The target is a bacterial type II toxin-antitoxin system PemK/MazF family toxin.

Target sequence: MPIPKRGEIWLADLGFAAKTRPVLILNTPFSDSDYALYTVVPHTTSTRNSAFMVTLSVTGLKPGSFNIQGLTAVSPTVFIRKLGKLQPNQMELIEISVKKMAWVPVIFCVIRNSI

Starting antibody Fv, numbered sequentially along each chain: VH: QVQLQQSGAELVKPGASVKLSCKASGYSTNFGISYWVKQRPGQGLEWIGEILPRSGKKNFNEKFKSKATLTVDKSSSTAYMQLSSLTSEDSAVYYCTREAGYEYWGQGTLVTVSA VL: DIQMTQSPASLSVSVGETVTITCRASENIDGYLAWYQQKQGKSPQLLVYAASNLEDGVPSRFSGSGSGTQYSLKINSLQSEDFGSYYCQHQDYDTRTFGGGTKLEIK

Backbone model:
């Protein structure tokens, strides 16, 4: 089984509603001393106007949004196949919304290059 | 590494039924999606349908919905496809697959329908 | 149901040549497209998923492209092991539809 990596989108069977669903991989690599759990954000076509829904256009994915409030930990046994990968700028939008939801300070660094 | 072993060739009469098996071995065989593909001699591939082992949910190509029955025996890690009311049109090689991170294929089972 | 029209139906080429196979969907499929290779006497194998992503272990001489209703598989510098049949497939979450196939034969 291939190792799911941060920024990848996978089709997954989460066990709910007897259907499969795309999920975004958020976790960084972990070691043998860590739990084998993946932090994921589900994708939905049932978009609503929420600060915690991130709408992105991604090849290989139906139109819809990543539901940040649906963030959960899953075992590797839920993953079926790769669907795609977010670009770095798209991952930044996800990360901002996760930090906002978890009340982790969102720091925007405006670095003035004076050299 | 996952391996899929399919049951042996079948010679059956028109009007009969046949039940094909697909045994998975290796990494966790009770998860992912199990699906089946038909290939008539000298012709292309046709997707028949799938079963999600966790929920038992089934999805079919409409062409095969009344022809094929899909089941899974979790205790033996074996997927089954029963084909009913056989005709000469059902003579083909049938492949099973398992999607569990990678896509694994069985070796195919030849079904020959002959009076 | 979505129909997948694949062309050409067959192609006779020499080792070292570059080959392009095309697939047209009956409606926009938003890049939900895979390419499969089937060598004679063997099971199909996934080459490309989501229109342009190579499956692990697939040689870099293979590439997929396209959007909307038009998709292509390109094989650069064809090798002897590349002869066989190629299929496009629309991959929805719960359904799949194969194209008619392209037989790639040695000239």
């Amino acid at each position: 089984m291939p190792i799911p990596k941060r920024g990848e989108i996978w089709l997954a069977d989460l066990g709910f509603a007897a259907k499969t669903r795309p999920v975004l991989i958020l976790n960084t690599p972990f070691s043998d001393s860590d739990y084998a759990l993946y932090t994921v954000v589900p994708h939905t076509t049932s978009t609503r106007n929420s600060a915690f829904m991130v709408t992105l256009s991604v090849t290989g994915l139906k139109p819809g949004s990543f539901n940040i409030q649906g963030l959960t930990a899953v075992s590797p046994t839920v993953f079926i196949r790769k669907l795609g990968k977010l670009q770095p700028n798209q991952m930044e939008l996800i990360e901002i919304s996760v930090k906002k939801m978890a009340w982790v300070p969102v720091i925007f660094c405006v670095i003035r290059n004076s050299i | 590494q996952v391996q899929l072993q399919q049951s042996g060739a079948e010679l059956v009469k028109p009007g009969a039924s046949v039940k094909l098996s697909c045994k998975a071995s290796g990494y966790s065989t009770n998860f992912g999606i199990s699906y089946w593909v038909k290939q008539r001699p000298g012709q292309g591939l046709e997707w028949i349908g799938e079963i999600l082992p966790r929920s038992g949910k089934k999805n079919f190509n409409e062409k095969f919905k009344s022809k094929a029955t899909l089941t899974v025996d979790k205790s033996s890690s074996t997927a089954y496809m029963q084909l009913s009311s056989l005709t000469s049109e059902d003579s083909a090689v049938y492949y099973c697959t398992r999607e569990a991170g990678y896509e694994y294929w069985g070796q195919g089972t030849l079904v020959t329908v002959s009076a | 149901d979505i129909q997948m029209t694949q062309s050409p139906a067959s192609l006779s080429v020499s080792v070292g040549e570059t080959v392009t196979i095309t697939c047209r969907a009956s409606e926009n499929i938003d890049g939900y497209l895979a390419w499969y290779q089937q060598k004679q006497g063997k099971s199909p194998q996934l080459l490309v998923y989501a229109a342009s992503n190579l499956e692990d272990g697939v040689p870099s001489r293979f590439s997929g492209s396209g959007s909307g209703t038009q998709y292509s598989l390109k094989i650069n510098s064809l090798q002897s092991e590349d002869f066989g049949s190629y299929y496009c497939q629309h991959q929805d979450y719960d359904t799949r539809t194969f194209g008619g196939g392209t037989k790639l034969e040695i000239k």

Every structure and binding outcome described here was predicted by computation, and none was measured.

## Light D92F

Light D92, in CDR-L3, formed a salt bridge with target K62 and a backbone hydrogen bond to target R81. For binding to the target, D92F was predicted to be severely detrimental. The variant could not be placed reliably on the target, so its contacts are unknown. Phenylalanine probably fared poorly because it put a bulky, uncharged ring where an acid had complemented basic neighbors.

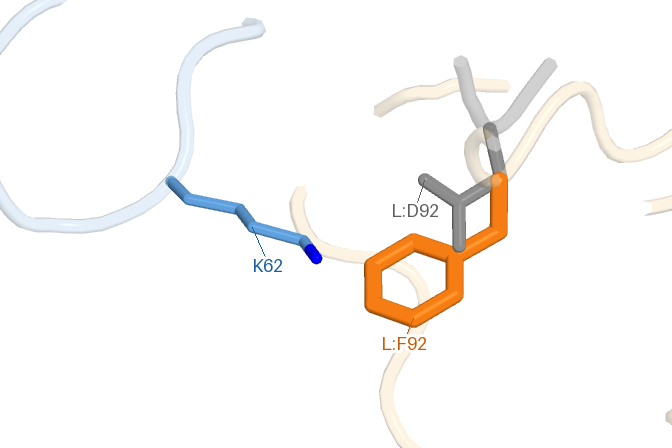
Light D92F near target K62, with the old side chain in gray, the new one in orange and target residues in blue. The close-ups each come from a single predicted structure, whose polar contacts are dashed; some don't hold up in repeat predictions, and the text doesn't count them.

## Light Y49E

Light Y49, a framework residue, rested against target K82 and L83. In simulations of the complex, the Y49E variant was predicted to bind less favorably than the parent sequence. The glutamate only grazed target R81 and K82, and light D56 lost its salt bridge to K82, although heavy E99 gained packing against R81. A nearby opposite charge was apparently a poor substitute for the ring's broad surface.

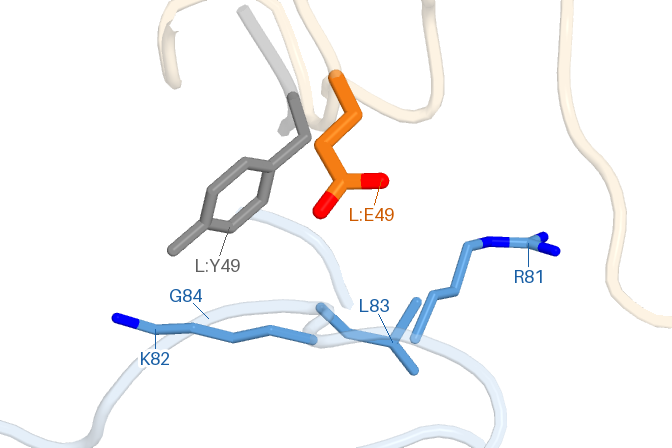
Light Y49E with target R81, K82, L83 and G84.

## Heavy G32L

Heavy G32, in CDR-H1, made only slight contact with target I80. In the G32L variant, predicted recognition of the target was far poorer than in the parent sequence. No dependable binding arrangement emerged. Glycine takes little room and allows unusual backbone angles, so leucine may have crowded the site or distorted the loop.

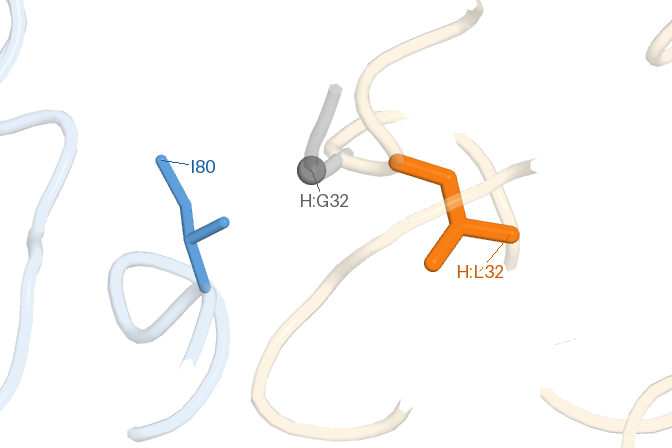
Heavy G32L near target I80, with the variant laid onto the parent's pose.

## Heavy E99L

Heavy E99, in CDR-H3, lay against target I80 and formed a salt bridge with target R81. Once E99L was introduced, the modelled interaction weakened. Leucine nestled against both residues but could not pair with the arginine's charge, and the bridge from light D56 to target K82 also disappeared. This suggests that the charge mattered more than added hydrophobic contact.

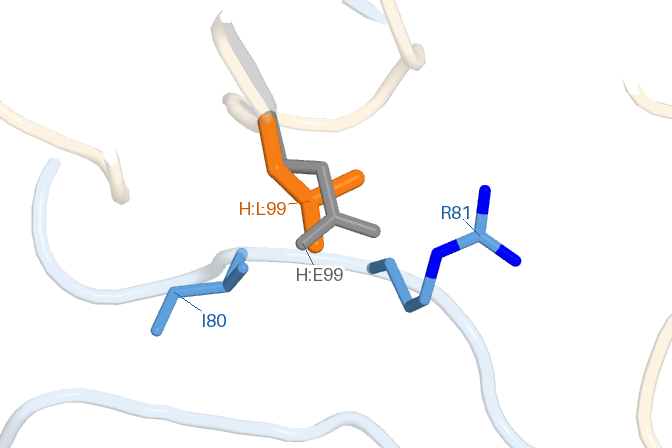
Heavy E99L with target I80 and R81.

## Heavy F31W

Heavy F31, in CDR-H1, leaned on target T77. Introducing F31W left predicted affinity essentially unchanged, and the parent sequence was kept. The larger ring extended across target T77, V78 and F79, while heavy Y102 lost contact with target M1 and P2. The gain and loss may have offset each other.

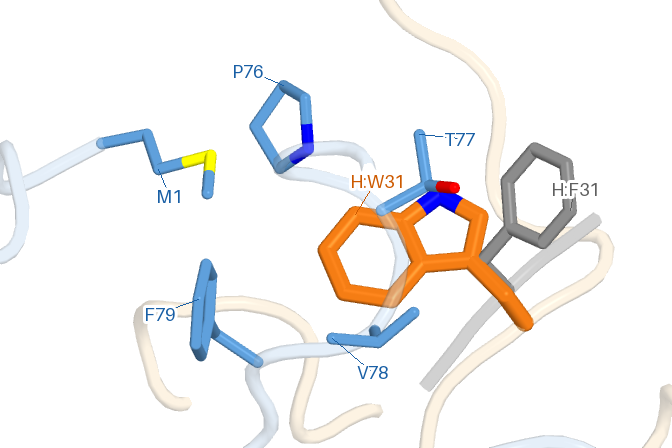
Heavy F31W with target M1, P76, T77, V78 and F79.

## Heavy G101L

Heavy G101, in CDR-H3, made a backbone-to-backbone hydrogen bond with target I80. It would seem that G101L left computed affinity about where it was, and it was not carried forward. Leucine kept that bond, added one to the backbone of target F79, and settled against target M1, P4, W10 and F79. Meanwhile, heavy L52 lost contact with target T20, and heavy Y102 with M1. There was evidently room for a side chain, but filling it brought no net benefit.

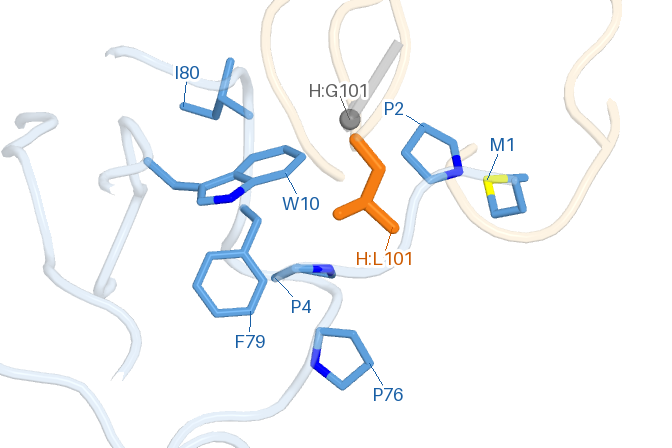
Heavy G101L among target M1, P2, P4, W10, P76, F79 and I80.

## Light Y32F

Light Y32, in CDR-L1, lay along target G60, L61 and K62 and hydrogen-bonded to the backbone of L61 and K62. Y32F was predicted to be beneficial for binding, and this variant became the parent sequence. Phenylalanine kept the packing without the hydrogen bonds. The contacts alone do not explain the gain, though the hydroxyl's bonds may not have repaid the cost of pulling it out of water.

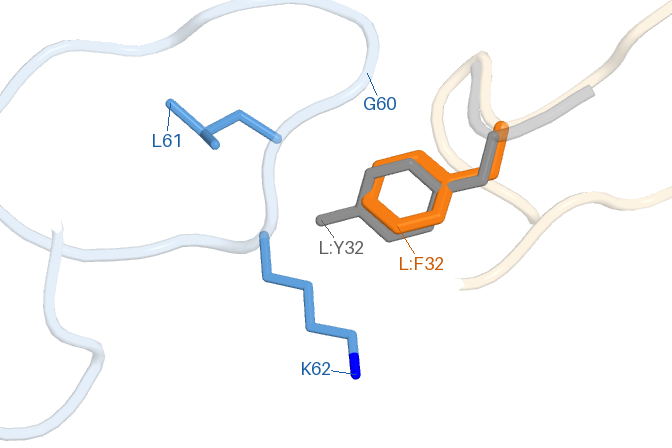
Light Y32F beside target G60, L61 and K62.

## Heavy A100I

Heavy A100, in CDR-H3, brushed target M1, F79 and I80. In simulations, the A100I variant was predicted to bind about as favorably as the parent sequence, which was retained. Isoleucine only skimmed target T77, F79 and I80, so the extra bulk seemed to find no snug fit. Elsewhere, heavy Y27 gained contact with target M1, while heavy R54 lost a hydrogen bond to T77.

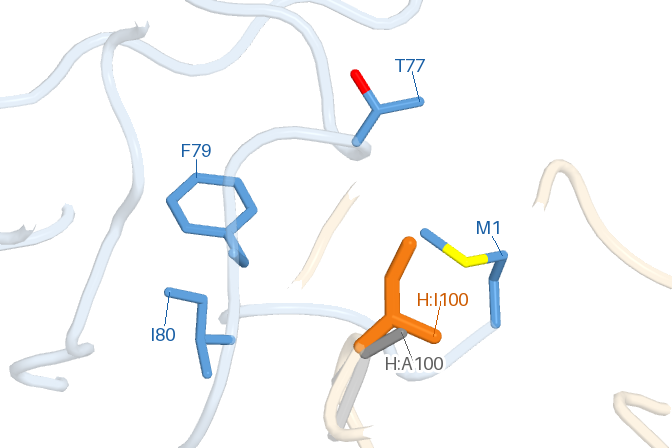
Heavy A100I with target M1, T77, F79 and I80.

## Light Y93Q

Light Y93, in CDR-L3, sat against target L11, P22 and K62 and hydrogen-bonded to the K62 backbone. In the Y93Q variant, modelled recognition was poorer than in the parent sequence. Glutamine made only glancing contact with target T20 and P22, and light D92 lost its backbone hydrogen bond to target R81. New contacts from heavy L52 and R54 did not compensate. The tyrosine probably both covered a hydrophobic patch and steadied its loop.

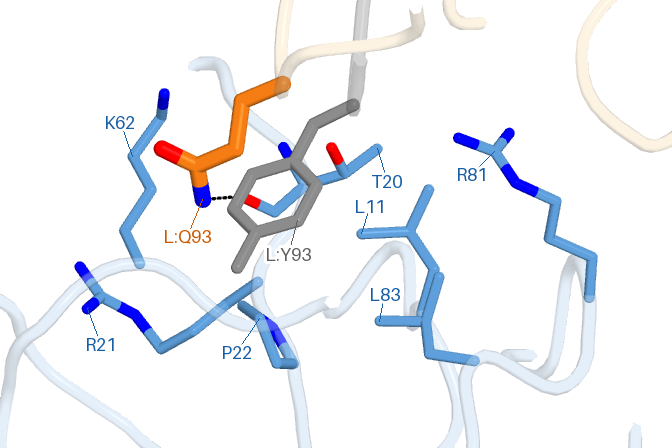
Light Y93Q among target L11, T20, R21, P22, K62, R81 and L83.

## Light Y49D

Light Y49 still rested against target K82 and L83. With Y49D in place, the predicted interaction weakened. Aspartate held no lasting contact with the target. Heavy F31 also left target T77, while heavy N30 and R54 picked up contacts. Both acids had now fared worse than tyrosine here, suggesting that this position supplied packing surface more than charge pairing.

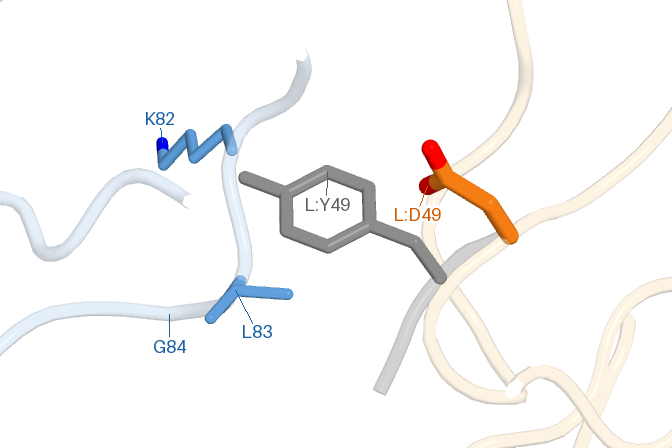
Light Y49D near target K82, L83 and G84.

## Light D56S

Light D56, in CDR-L2, had bridged to target K82 in the starting design, but in the current parent sequence it only grazed K82 and P2. Introducing D56S made no appreciable difference to predicted affinity, and it was not kept. Serine had no persistent target contact, while heavy L52 gained one with target K19. The earlier salt bridge was probably a loose one that contributed little.

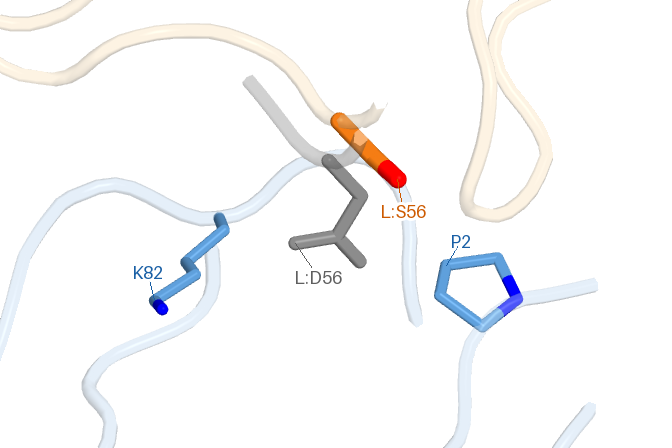
Light D56S near target P2 and K82.

## Light R96K

Light R96, in CDR-L3, sat close to target R81, which shares its positive charge. R96K appeared to leave computed affinity where it was, so the parent sequence stood. Lysine kept a positive charge beside R81, and any repulsion presumably remained. The variant therefore did not reveal whether removing that charge would help.

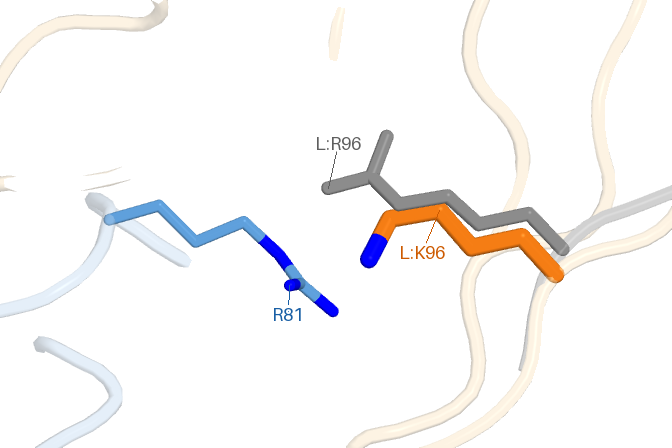
Light R96K near target R81.

## Heavy L52S

Heavy L52, in CDR-H2, lightly touched target D13 and T20. For binding to the target, L52S was predicted to be roughly neutral, and it was not adopted. Serine kept a faint contact with D13, and heavy R54 lost its hydrogen bond to target T77. The leucine's bulk seemed to contribute little.

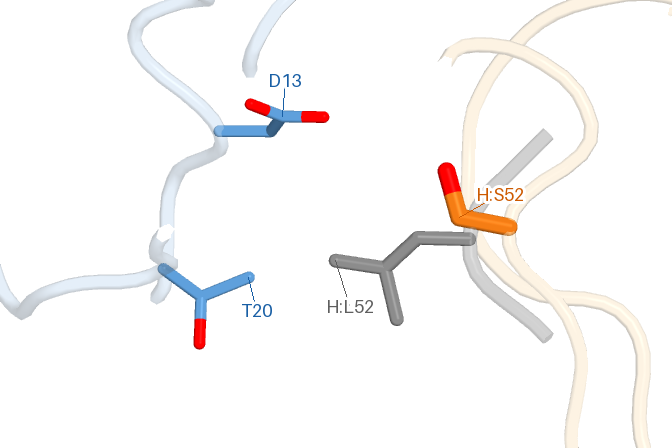
Heavy L52S with target D13 and T20.

## Light F32N

Light F32 lay along target G60, L61 and K62. From the simulated complex, the F32N variant was expected to bind about as well as the parent sequence, and phenylalanine stayed. Asparagine kept contact only with G60. That a small polar residue could match phenylalanine suggests that an aromatic ring was not essential here.

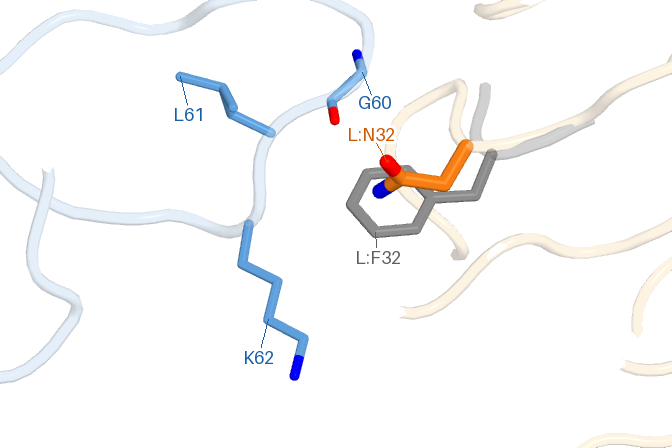
Light F32N beside target G60, L61 and K62.

## Heavy R54H

Heavy R54, in CDR-H2, hydrogen-bonded to target T77 and the backbone of target D13. Predicted recognition by the R54H variant fell below that of the parent sequence. Histidine rested against target D13 and G15 but made neither bond. It probably lacked the reach and multiple hydrogen bond donors that let arginine span these sites.

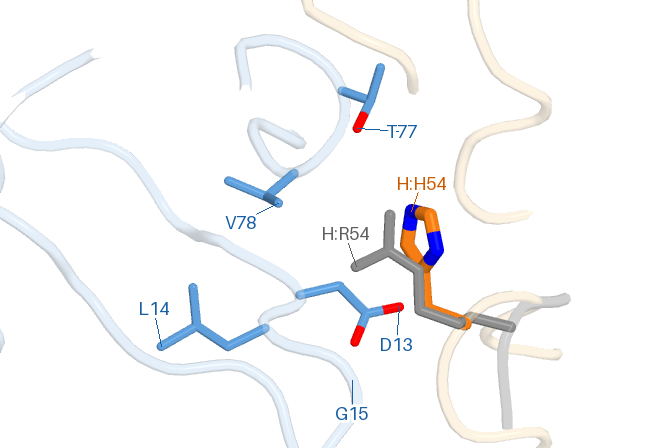
Heavy R54H among target D13, L14, G15, T77 and V78.

## Heavy Y102A

Heavy Y102, in CDR-H3, made only marginal contact with target P2 and I80 in the parent sequence. After Y102A was introduced, the modelled interaction persisted largely unaltered, and the mutation was not kept. Alanine still sat against P2, so the ring appeared dispensable.

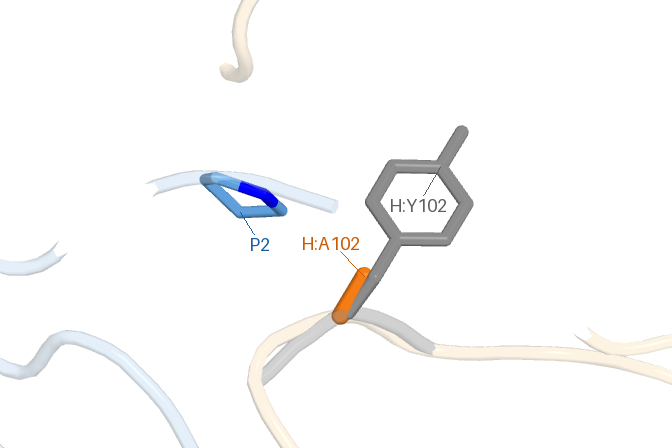
Heavy Y102A near target P2.

## Light F32M

Light F32 again started out against target G60, L61 and K62. Introducing F32M greatly increased predicted affinity, and this variant became the parent sequence. Methionine contacted G60 and K62 but not L61, and light Q91 gained a hydrogen bond to target R81. The flexible side chain may have let neighboring CDR-L3 settle more favorably. Direct contacts alone do not explain why methionine led, phenylalanine and asparagine tied, and tyrosine trailed.

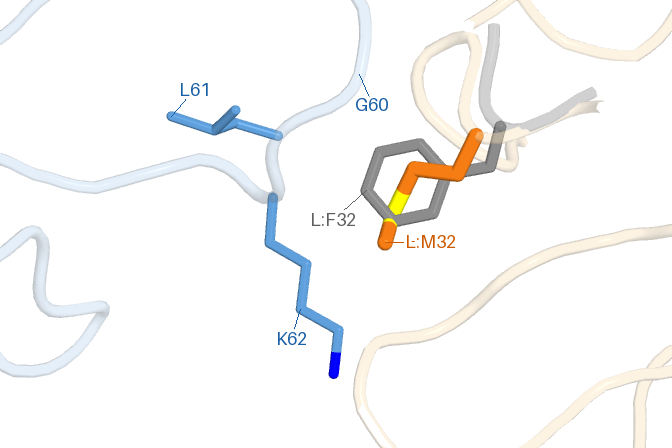
Light F32M beside target G60, L61 and K62.

## What the target wants

The best design differed from the start only by light Y32M, reached through Y32F. It was predicted to bind far better, with a confidently modelled interface.

Final sequence: VH: QVQLQQSGAELVKPGASVKLSCKASGYSTNFGISYWVKQRPGQGLEWIGEILPRSGKKNFNEKFKSKATLTVDKSSSTAYMQLSSLTSEDSAVYYCTREAGYEYWGQGTLVTVSA VL: DIQMTQSPASLSVSVGETVTITCRASENIDGMLAWYQQKQGKSPQLLVYAASNLEDGVPSRFSGSGSGTQYSLKINSLQSEDFGSYYCQHQDYDTRTFGGGTKLEIK

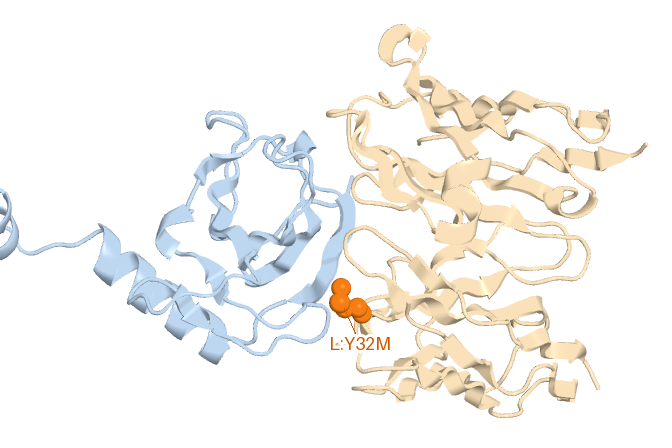
The final complex, with the target in pale blue, the binder in pale orange and the side chain that differs from the start as orange spheres.

The predictions favor acids at light 92 and heavy 99, paired with target K62 and R81. They favor tyrosine at light 93, covering target L11 and P22, and at light 49, against target K82. Arginine is preferred at heavy 54, where it reaches target D13 and T77, and glycine at heavy 32. Along target G60 to K62, methionine at light 32 was the best residue tried, and came with a hydrogen bond from light Q91 to target R81.

The predictions argue against replacing those two acids with hydrophobic residues, putting an acid at light 49, trading light Y93 or heavy R54 for shorter side chains, and adding bulk at heavy 32. The mutations tried at heavy 31, 52, 100, 101 and 102 and light 56 and 96 were tolerated without benefit, even when they added contacts.